Reading a minibinder's interface, one mutant at a time

The starting design is a 69-residue, largely helical minibinder, and modelling finds no reliable way to seat it on its target, a response regulator from Caulobacteraceae (possibly a single domain of it). All structures and changes in binding described here come from computation, not experiment.

Target: MNSRGRVLIAEDQALIAALIEATLDEEGYLVTTVHSGADAIAALGGSAPPFDVLVTDIRMEPGPDGWTVATAAREARPEIAVVYMTGDSMAAWRARGVAGSVLLAKPFVPEQVLAAIAGLLEGRADP

Starting design: SRRRFTRERLEEYIERARRRFRENGFDLFERAEKFLENAKDEEEYIERAEQVIDFLSALIEDGPFPYRD

Backbone model:
């Protein structure tokens, strides 16, 4: 049993993925990193045990976008925590984001991802 | 003007950015340095350094430490 949780990172920019992965690894999360929406969906369907957290870029071309990946994640595990990463405005997330999700605007430092995950995993007790 | 980065100019830029972000306490630069150090050859190093500079430039302009000239 891991002490912090299993995190799937879907991010097509190699530097950003590497920075987030390193930060989460150091804090005790078990991290799987993929660089496309198709690979993220494949990981969600094949993972045992299931992921506790999805961290996904919204735009990942070609292939499924982060909206599609997050929907697949919630179908696989309805309680999965979801963090979206975007270079765009907040409006699309308000319309399309899965319930209880968090949005991070690029550019961000990796510690903001860590804080978002921690907040979501503690969030059922959160007022 | 066209930007052309040698290894020395990339390292100089990163050091200036480090001084600018010094007081914020993030491990960003250590991790960025590891990303650069893991490059397999000079060509990959230059490619990775350009990614780091693009990321740092965005943080300076629009990130959690907003500063604009």
């Amino acid at each position: 049993m891991n002490s912090r949780g299993r995190v799937l990172i879907a991010e097509d920019q190699a530097l950003i993925a590497a920075l987030i992965e390193a930060t989460l690894d150091e804090e005790g999360y078990l991290v799987t990193t993929v660089h496309s929406g198709a690979d993220a969906i494949a990981a969600l369907g094949g993972s045992a045990p299931p992921f506790d957290v999805l961290v996904t870029d919204i735009r990942m071309e070609p292939g499924p976008d982060g909206w599609t990946v997050a929907t697949a994640a919630r179908e696989a595990r309805p309680e999965i925590a979801v963090v979206y990463m975007t270079g765009d405005s907040m409006a699309a997330w308000r319309a399309r984001g899965v319930a209880g999700s968090v949005l991070l605007a690029k550019p961000f430092v990796p510690e903001q991802v860590l804080a978002a995950i921690a907040g979501l995993l503690e969030g059922r007790a959160d007022p | 003007s066209r930007r052309r980065f040698t290894r020395e100019r990339l390292e100089e830029y990163i050091e200036r950015a480090r001084r600018r972000f010094r007081e914020n306490g993030f491990d960003l630069f250590e991790r960025a340095e590891k990303f650069l150090e893991n490059a397999k050859d000079e060509e990959e190093y230059i490619e990775r350094a350009e990614q780091v500079i693009d990321f740092l430039s965005a943080l300076i302009e629009d990130g959690p430490f907003p500063y604009r000239d």

Each mutant is built on the running best and compared with it. Swaps always refer to binder residues.

1. Is Glu30→Arg + Lys34→Arg + Glu37→Arg worth making? Probably, yes: a gain in binding is predicted. The binder now settles into a pose, with Arg30 on its second helix forming a salt bridge to the target's Glu26. Arg34 and Arg37 make no lasting contact. Replacing acids with bases plausibly suits this acidic patch, though no swap can take sole credit. This becomes the running best.

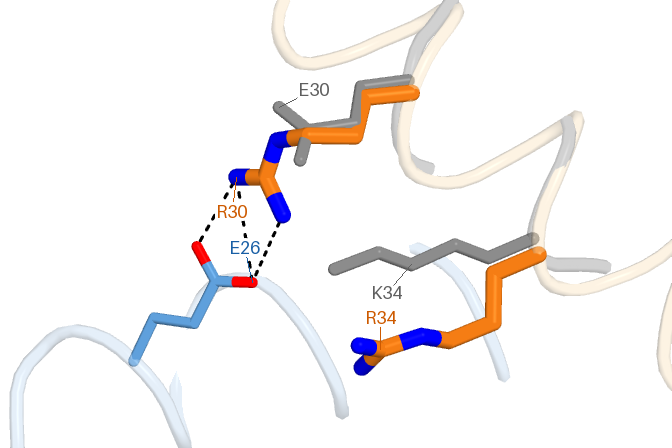
Glu30→Arg and Lys34→Arg near the target's Glu26, with old side chains in gray, new ones in orange and target residues in blue. Only one of the repeated predictions is pictured each time, with dashes for its possible hydrogen bonds; a bond that most other predictions lack is treated as absent in the text.

2. Would you expect Asp27→Asn + Phe35→Leu + Ala58→Leu to help the binder engage the target? No, it should greatly hinder engagement, and the modelled pose becomes unreliable. Asn27 removes a negative charge near the target's Glu111, which looks sensible. But Phe35 had covered the target's Ala14, Leu15 and Ala18, and Ala58 had rested against its Pro107. Shrinking one or enlarging the other may spoil the fit.

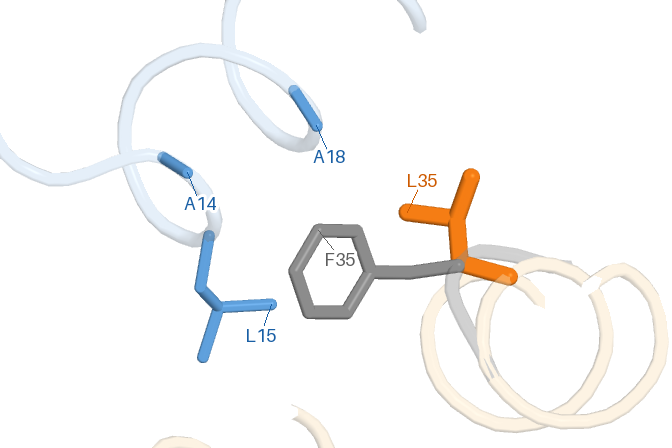
Phe35→Leu beside the target's Ala14, Leu15 and Ala18, with the mutant laid onto the earlier pose.

3. Does binding drop with Ala58→Tyr alone? Yes, it is predicted to drop steeply, and no dependable pose remains. Ala58, on the third helix, holds only a methyl group against the target's Pro107. There is probably no room for a ring.

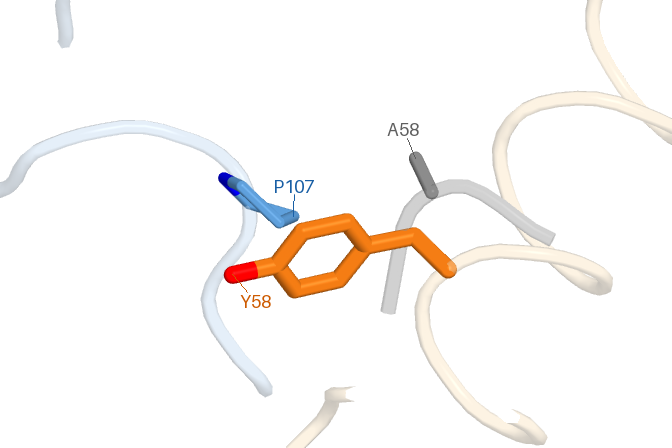
Ala58→Tyr beside the target's Pro107.

4. Does Ala32→Leu make a better, worse or equivalent binder? A far better one, by prediction. From the second helix, alanine only grazed the target's Leu19, whereas leucine nestles against both Leu15 and Leu19. The longer side chain seems to fill a hydrophobic gap, and it joins the running best.

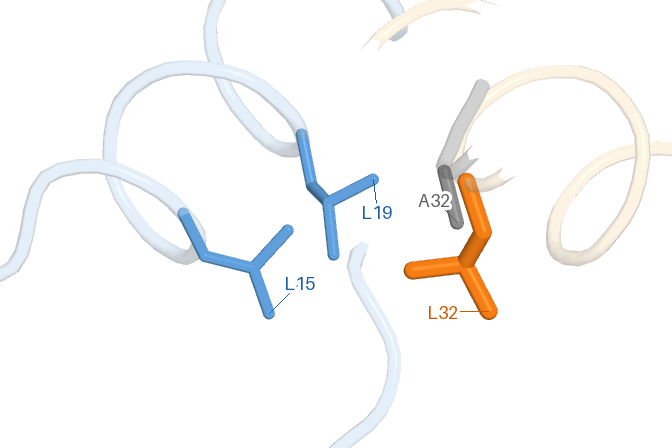
Ala32→Leu beside the target's Leu15 and Leu19.

5. What does Leu28→Ile + Arg30→Lys + Leu59→Val do to the bound state? It is predicted to be strongly destabilised. Leu28 had leaned on the target's Pro110, but isoleucine only brushes that residue and Leu19. Lys30 loses the bridge to Glu26, and Val59 skims Pro107 where leucine met both Pro107 and Val109. The binder's Arg31 gains contact with Leu19, yet three conservative-looking swaps have each loosened a hold.

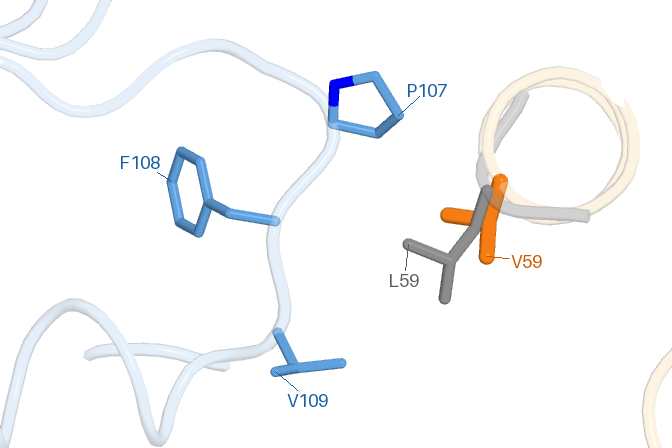
Leu59→Val beside the target's Pro107, Phe108 and Val109.

6. How would Phe55→Tyr change the interaction? It is expected to strengthen it. The ring, on the third helix, keeps its contacts with the target's Leu15 and Leu19 and adds Ile16. Tyrosine also hydrogen-bonds to the backbone of the target's Phe108, so its hydroxyl likely anchors an already well-placed ring. The running best takes up Tyr55.

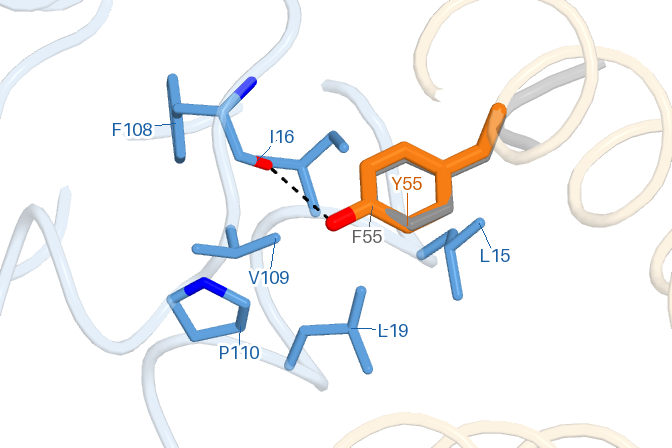
Phe55→Tyr among the target's Leu15, Ile16, Leu19, Phe108, Val109 and Pro110.

7. Is Phe35→Leu + Leu59→Asn + Pro64→Val worthwhile? Probably not: predicted binding falls sharply and the pose becomes uncertain. The mutant gives up the ring over the target's Ala14, Leu15 and Ala18 and puts a polar amide where leucine met Pro107 and Val109. Either could be costly. Pro64 lay only lightly on Pro107 and Gln112, but may have shaped the binder's loop.

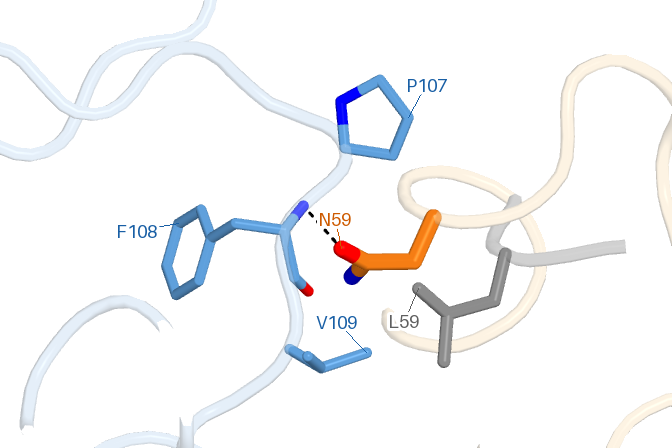
Leu59→Asn beside the target's Pro107, Phe108 and Val109.

8. Should Tyr55→Ile + Leu59→Tyr + Pro64→Thr help engagement? No, it should hinder it badly, with the model unable to place the binder firmly. Isoleucine has neither the ring that met the target's Leu15, Ile16 and Leu19 nor a hydroxyl for Phe108. Tyr59 may also crowd Pro107 and Val109, and the loop again loses a proline.

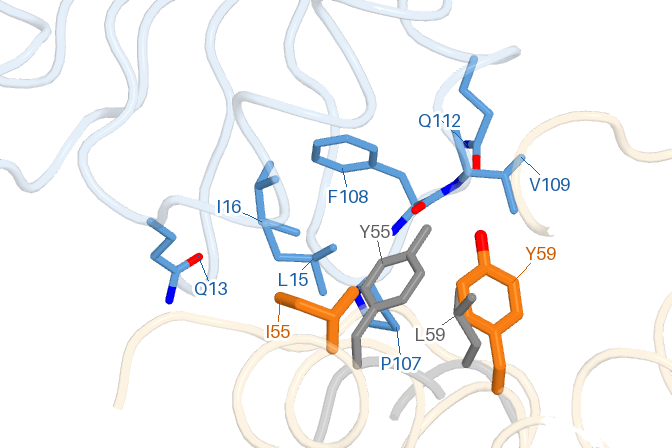
Tyr55→Ile and Leu59→Tyr, laid onto the earlier pose, near the target's Gln13, Leu15, Ile16, Pro107, Phe108, Val109 and Gln112.

9. Does binding drop with Leu28→Met + Asp62→Glu + Pro66→Ala? Yes, a drop is predicted. Leu28 by now sits against the target's Leu19, while methionine only grazes Leu19 and Val109. In the binder's loop, Glu62 keeps the contact with Pro107, and position 66 stays unengaged. Looser packing at 28 may outweigh a new bridge from the binder's Arg34 to the target's Glu26.

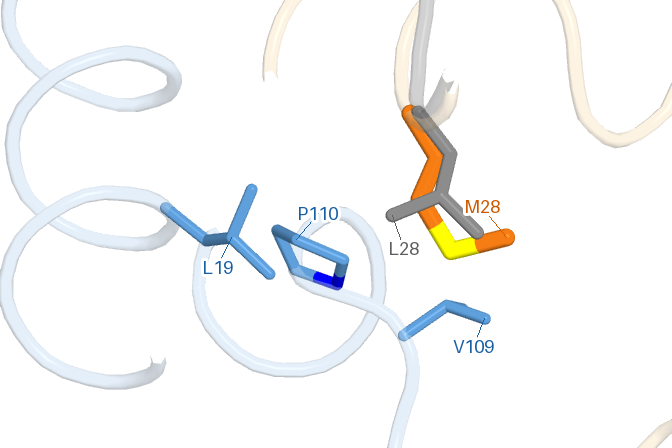
Leu28→Met near the target's Leu19, Val109 and Pro110.

10. Is the Arg30→Gly mutant better, worse or equivalent? Worse, according to the prediction. This position's salt bridge to the target's Glu26 disappears, which suggests that it contributes. Glycine also tends to weaken helices, so the charge may not be the whole story.

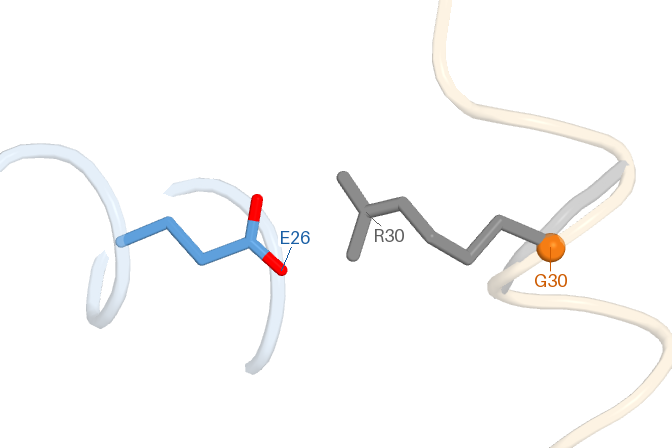
Arg30→Gly near the target's Glu26.

11. How does the bound state respond to Leu32→Tyr + Phe65→Met + Pro66→Tyr? It is greatly destabilised in the model. Tyr32 only brushes the target's Leu19, where leucine fitted against Leu15 as well, and the binder's Leu28 loses Leu19 too. Met65 gives up Val109, while Tyr66 just reaches Gln112. The gap that suits leucine at 32 may be too small for tyrosine.

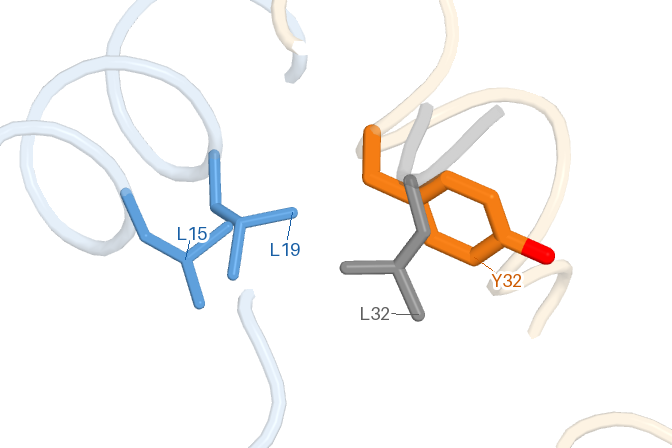
Leu32→Tyr beside the target's Leu15 and Leu19.

12. How would Phe35→Tyr + Ala58→Leu + Leu59→Pro affect the interaction? It is expected to weaken it severely, leaving no trustworthy pose. Tyr35 brings a hydroxyl to the target's nonpolar Ala14, Leu15 and Ala18, and Leu58 adds bulk against Pro107. Proline, besides replacing the leucine that met Pro107 and Val109, probably distorts the third helix.

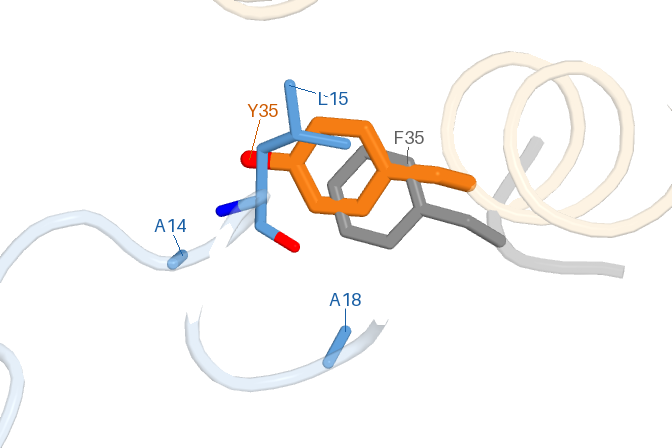
Phe35→Tyr beside the target's Ala14, Leu15 and Ala18.

13. Is Gln51→Met worth it? Not for binding, as little change is expected. Both side chains reach from the third helix to the target's Leu15. Methionine forfeits the hydrogen bond to that residue's backbone, while the binder's Leu28 gains contact with Pro110. Perhaps these balance out. Gln51 stays.

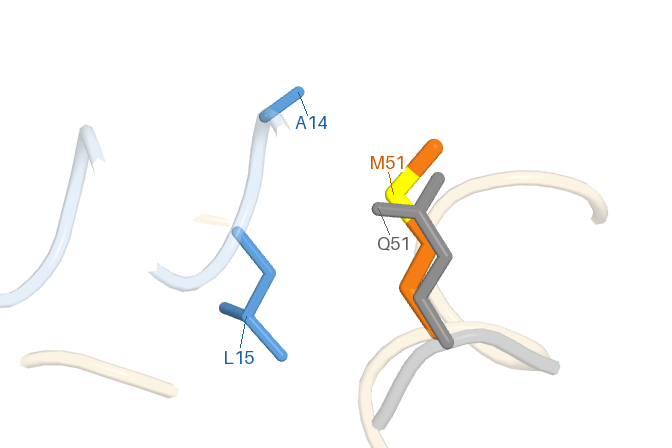
Gln51→Met beside the target's Ala14 and Leu15.

14. Would Arg68→Leu help engagement? No, predicted engagement seems unaffected. Neither side chain makes lasting contact from this spot near the binder's C-terminus, so the running best is unchanged.

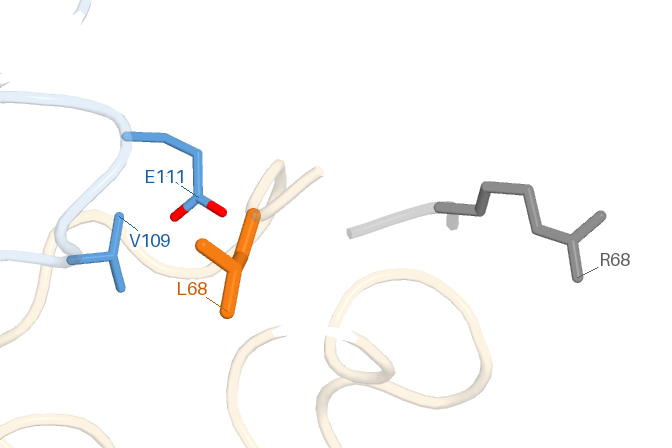
Arg68→Leu near the target's Val109 and Glu111, with the old binder laid onto the new pose.

15. Does Phe35→Tyr + Leu59→Gln + Phe65→Trp lower binding? Yes, the predicted fall is large. Tyr35 still covers the target's Ala14, Leu15 and Ala18. Gln59 trades packing with Pro107 and Val109 for a hydrogen bond to Phe108's backbone, and Trp65 leaves Val109. The binder's Gln51 loses its hydrogen bond and Tyr55 loses the target's Ile16, though Arg34 gains a bridge to Glu26. The new polar contacts apparently cannot repay these losses.

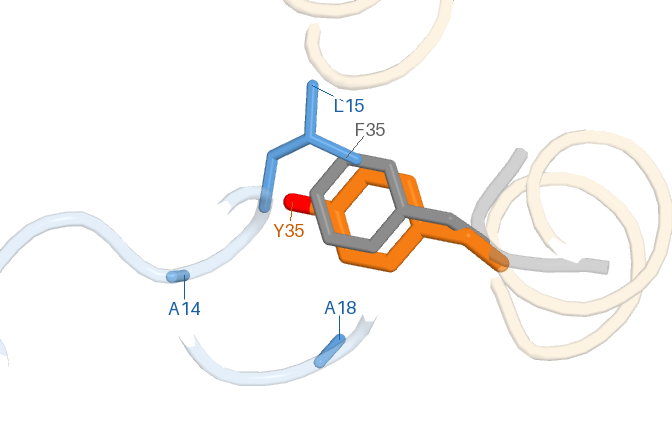
Phe35→Tyr near the target's Ala14, Leu15 and Ala18.

16. Is Phe35→Glu + Ala58→Trp + Gly63→Val better, worse or equivalent? Far worse, by prediction, and without a settled pose. A charge replaces the ring on the target's nonpolar Ala14, Leu15 and Ala18. Bulk also arrives at two positions facing Pro107, where Ala58 sat snugly and Gly63 made glancing contact. Any of these could be responsible.

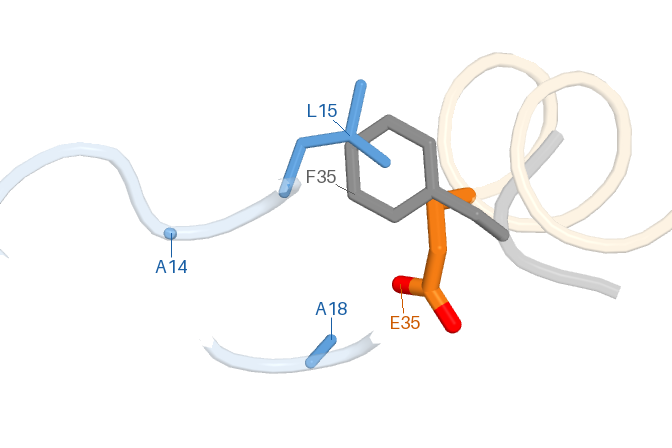
Phe35→Glu beside the target's Ala14, Leu15 and Ala18.

17. What does Asp62→Ser + Phe65→Leu + Arg68→Leu do to the bound state? It is predicted to be stabilised. Ser62 and Leu65 only skim the target's Pro107, and the binder's positions 59 and 65 both let go of Val109. In exchange, Leu68 meets Val109, Tyr67 meets Val109 and Glu111, and Pro66 meets Gln112. Since Arg68→Leu made no difference alone, the gain may come from the tail settling differently. All three swaps enter the running best.

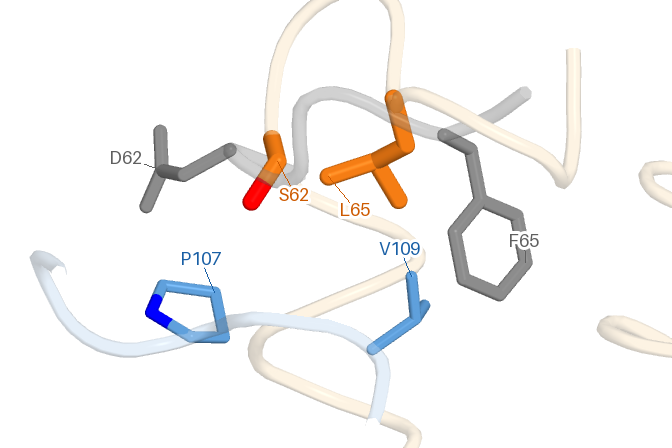
Asp62→Ser and Phe65→Leu near the target's Pro107 and Val109.

18. How would Leu28→Phe change the interaction? It is expected to weaken it. The ring lies against the target's Pro110 instead of Leu19, and the binder's Leu32 loses the target's Leu15. Leu59 regains Val109 and Asp27 moves away from the like-charged Glu111, but this does not compensate. The larger side chain probably unsettles the second helix's fit.

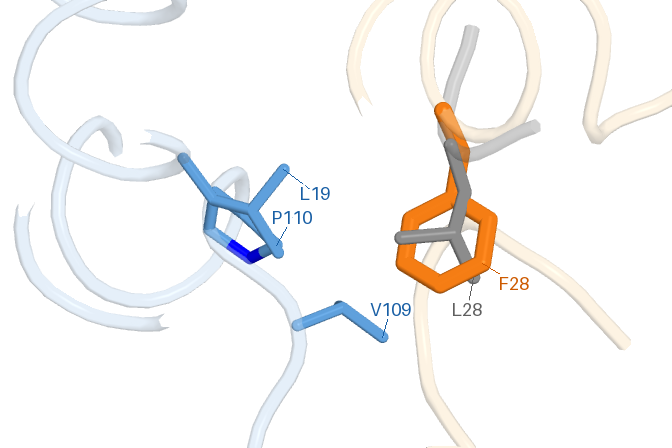
Leu28→Phe near the target's Leu19, Val109 and Pro110.

The overall best is mutant 17, which carries Glu30→Arg + Ala32→Leu + Lys34→Arg + Glu37→Arg + Phe55→Tyr + Asp62→Ser + Phe65→Leu + Arg68→Leu. It has a confidently modelled interface and is predicted to bind far better than the start.

Final design: SRRRFTRERLEEYIERARRRFRENGFDLFRRLERFLRNAKDEEEYIERAEQVIDYLSALIESGPLPYLD

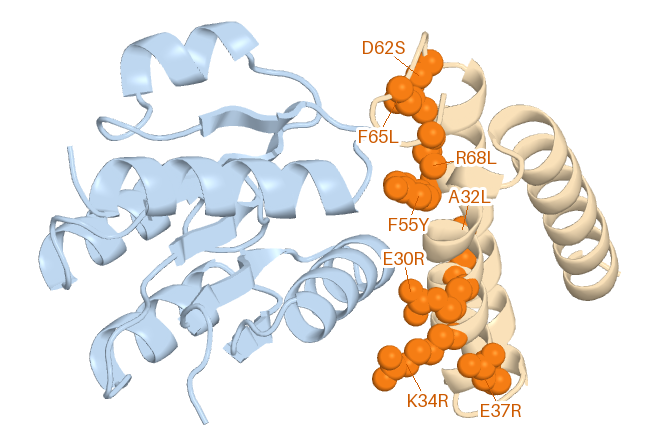
The final complex, with the target in pale blue, the binder in pale orange and side chains that differ from the start as orange spheres.

What does this target want? The predictions favor a well-fitted hydrophobic cover for its Leu15 and Leu19: leucines at binder positions 28 and 32, supported by Phe35 and Val52, with Tyr55 also hydrogen-bonding to the target's Phe108 backbone. At position 51, glutamine and methionine serve about equally.

Beside this core, they favor positive charge. Arg30 pairs with the target's Glu26, while the unchanged Arg31 bridges to Glu26 and Glu111, hydrogen-bonds to Thr23 and lies against Ala22. Facing the target's Pro107, they favor a small Ala58 next to Leu59, with the binder's Pro66, Tyr67 and Leu68 draped over the target's Val109, Glu111 and Gln112.

The clearest things to avoid are bulk at 58, a ring at 28 and glycine at 30. Every mutant that replaced Phe35 or Leu59 is also predicted to be far worse, though always alongside other swaps, so keeping those two is prudent even if their separate contributions are unknown.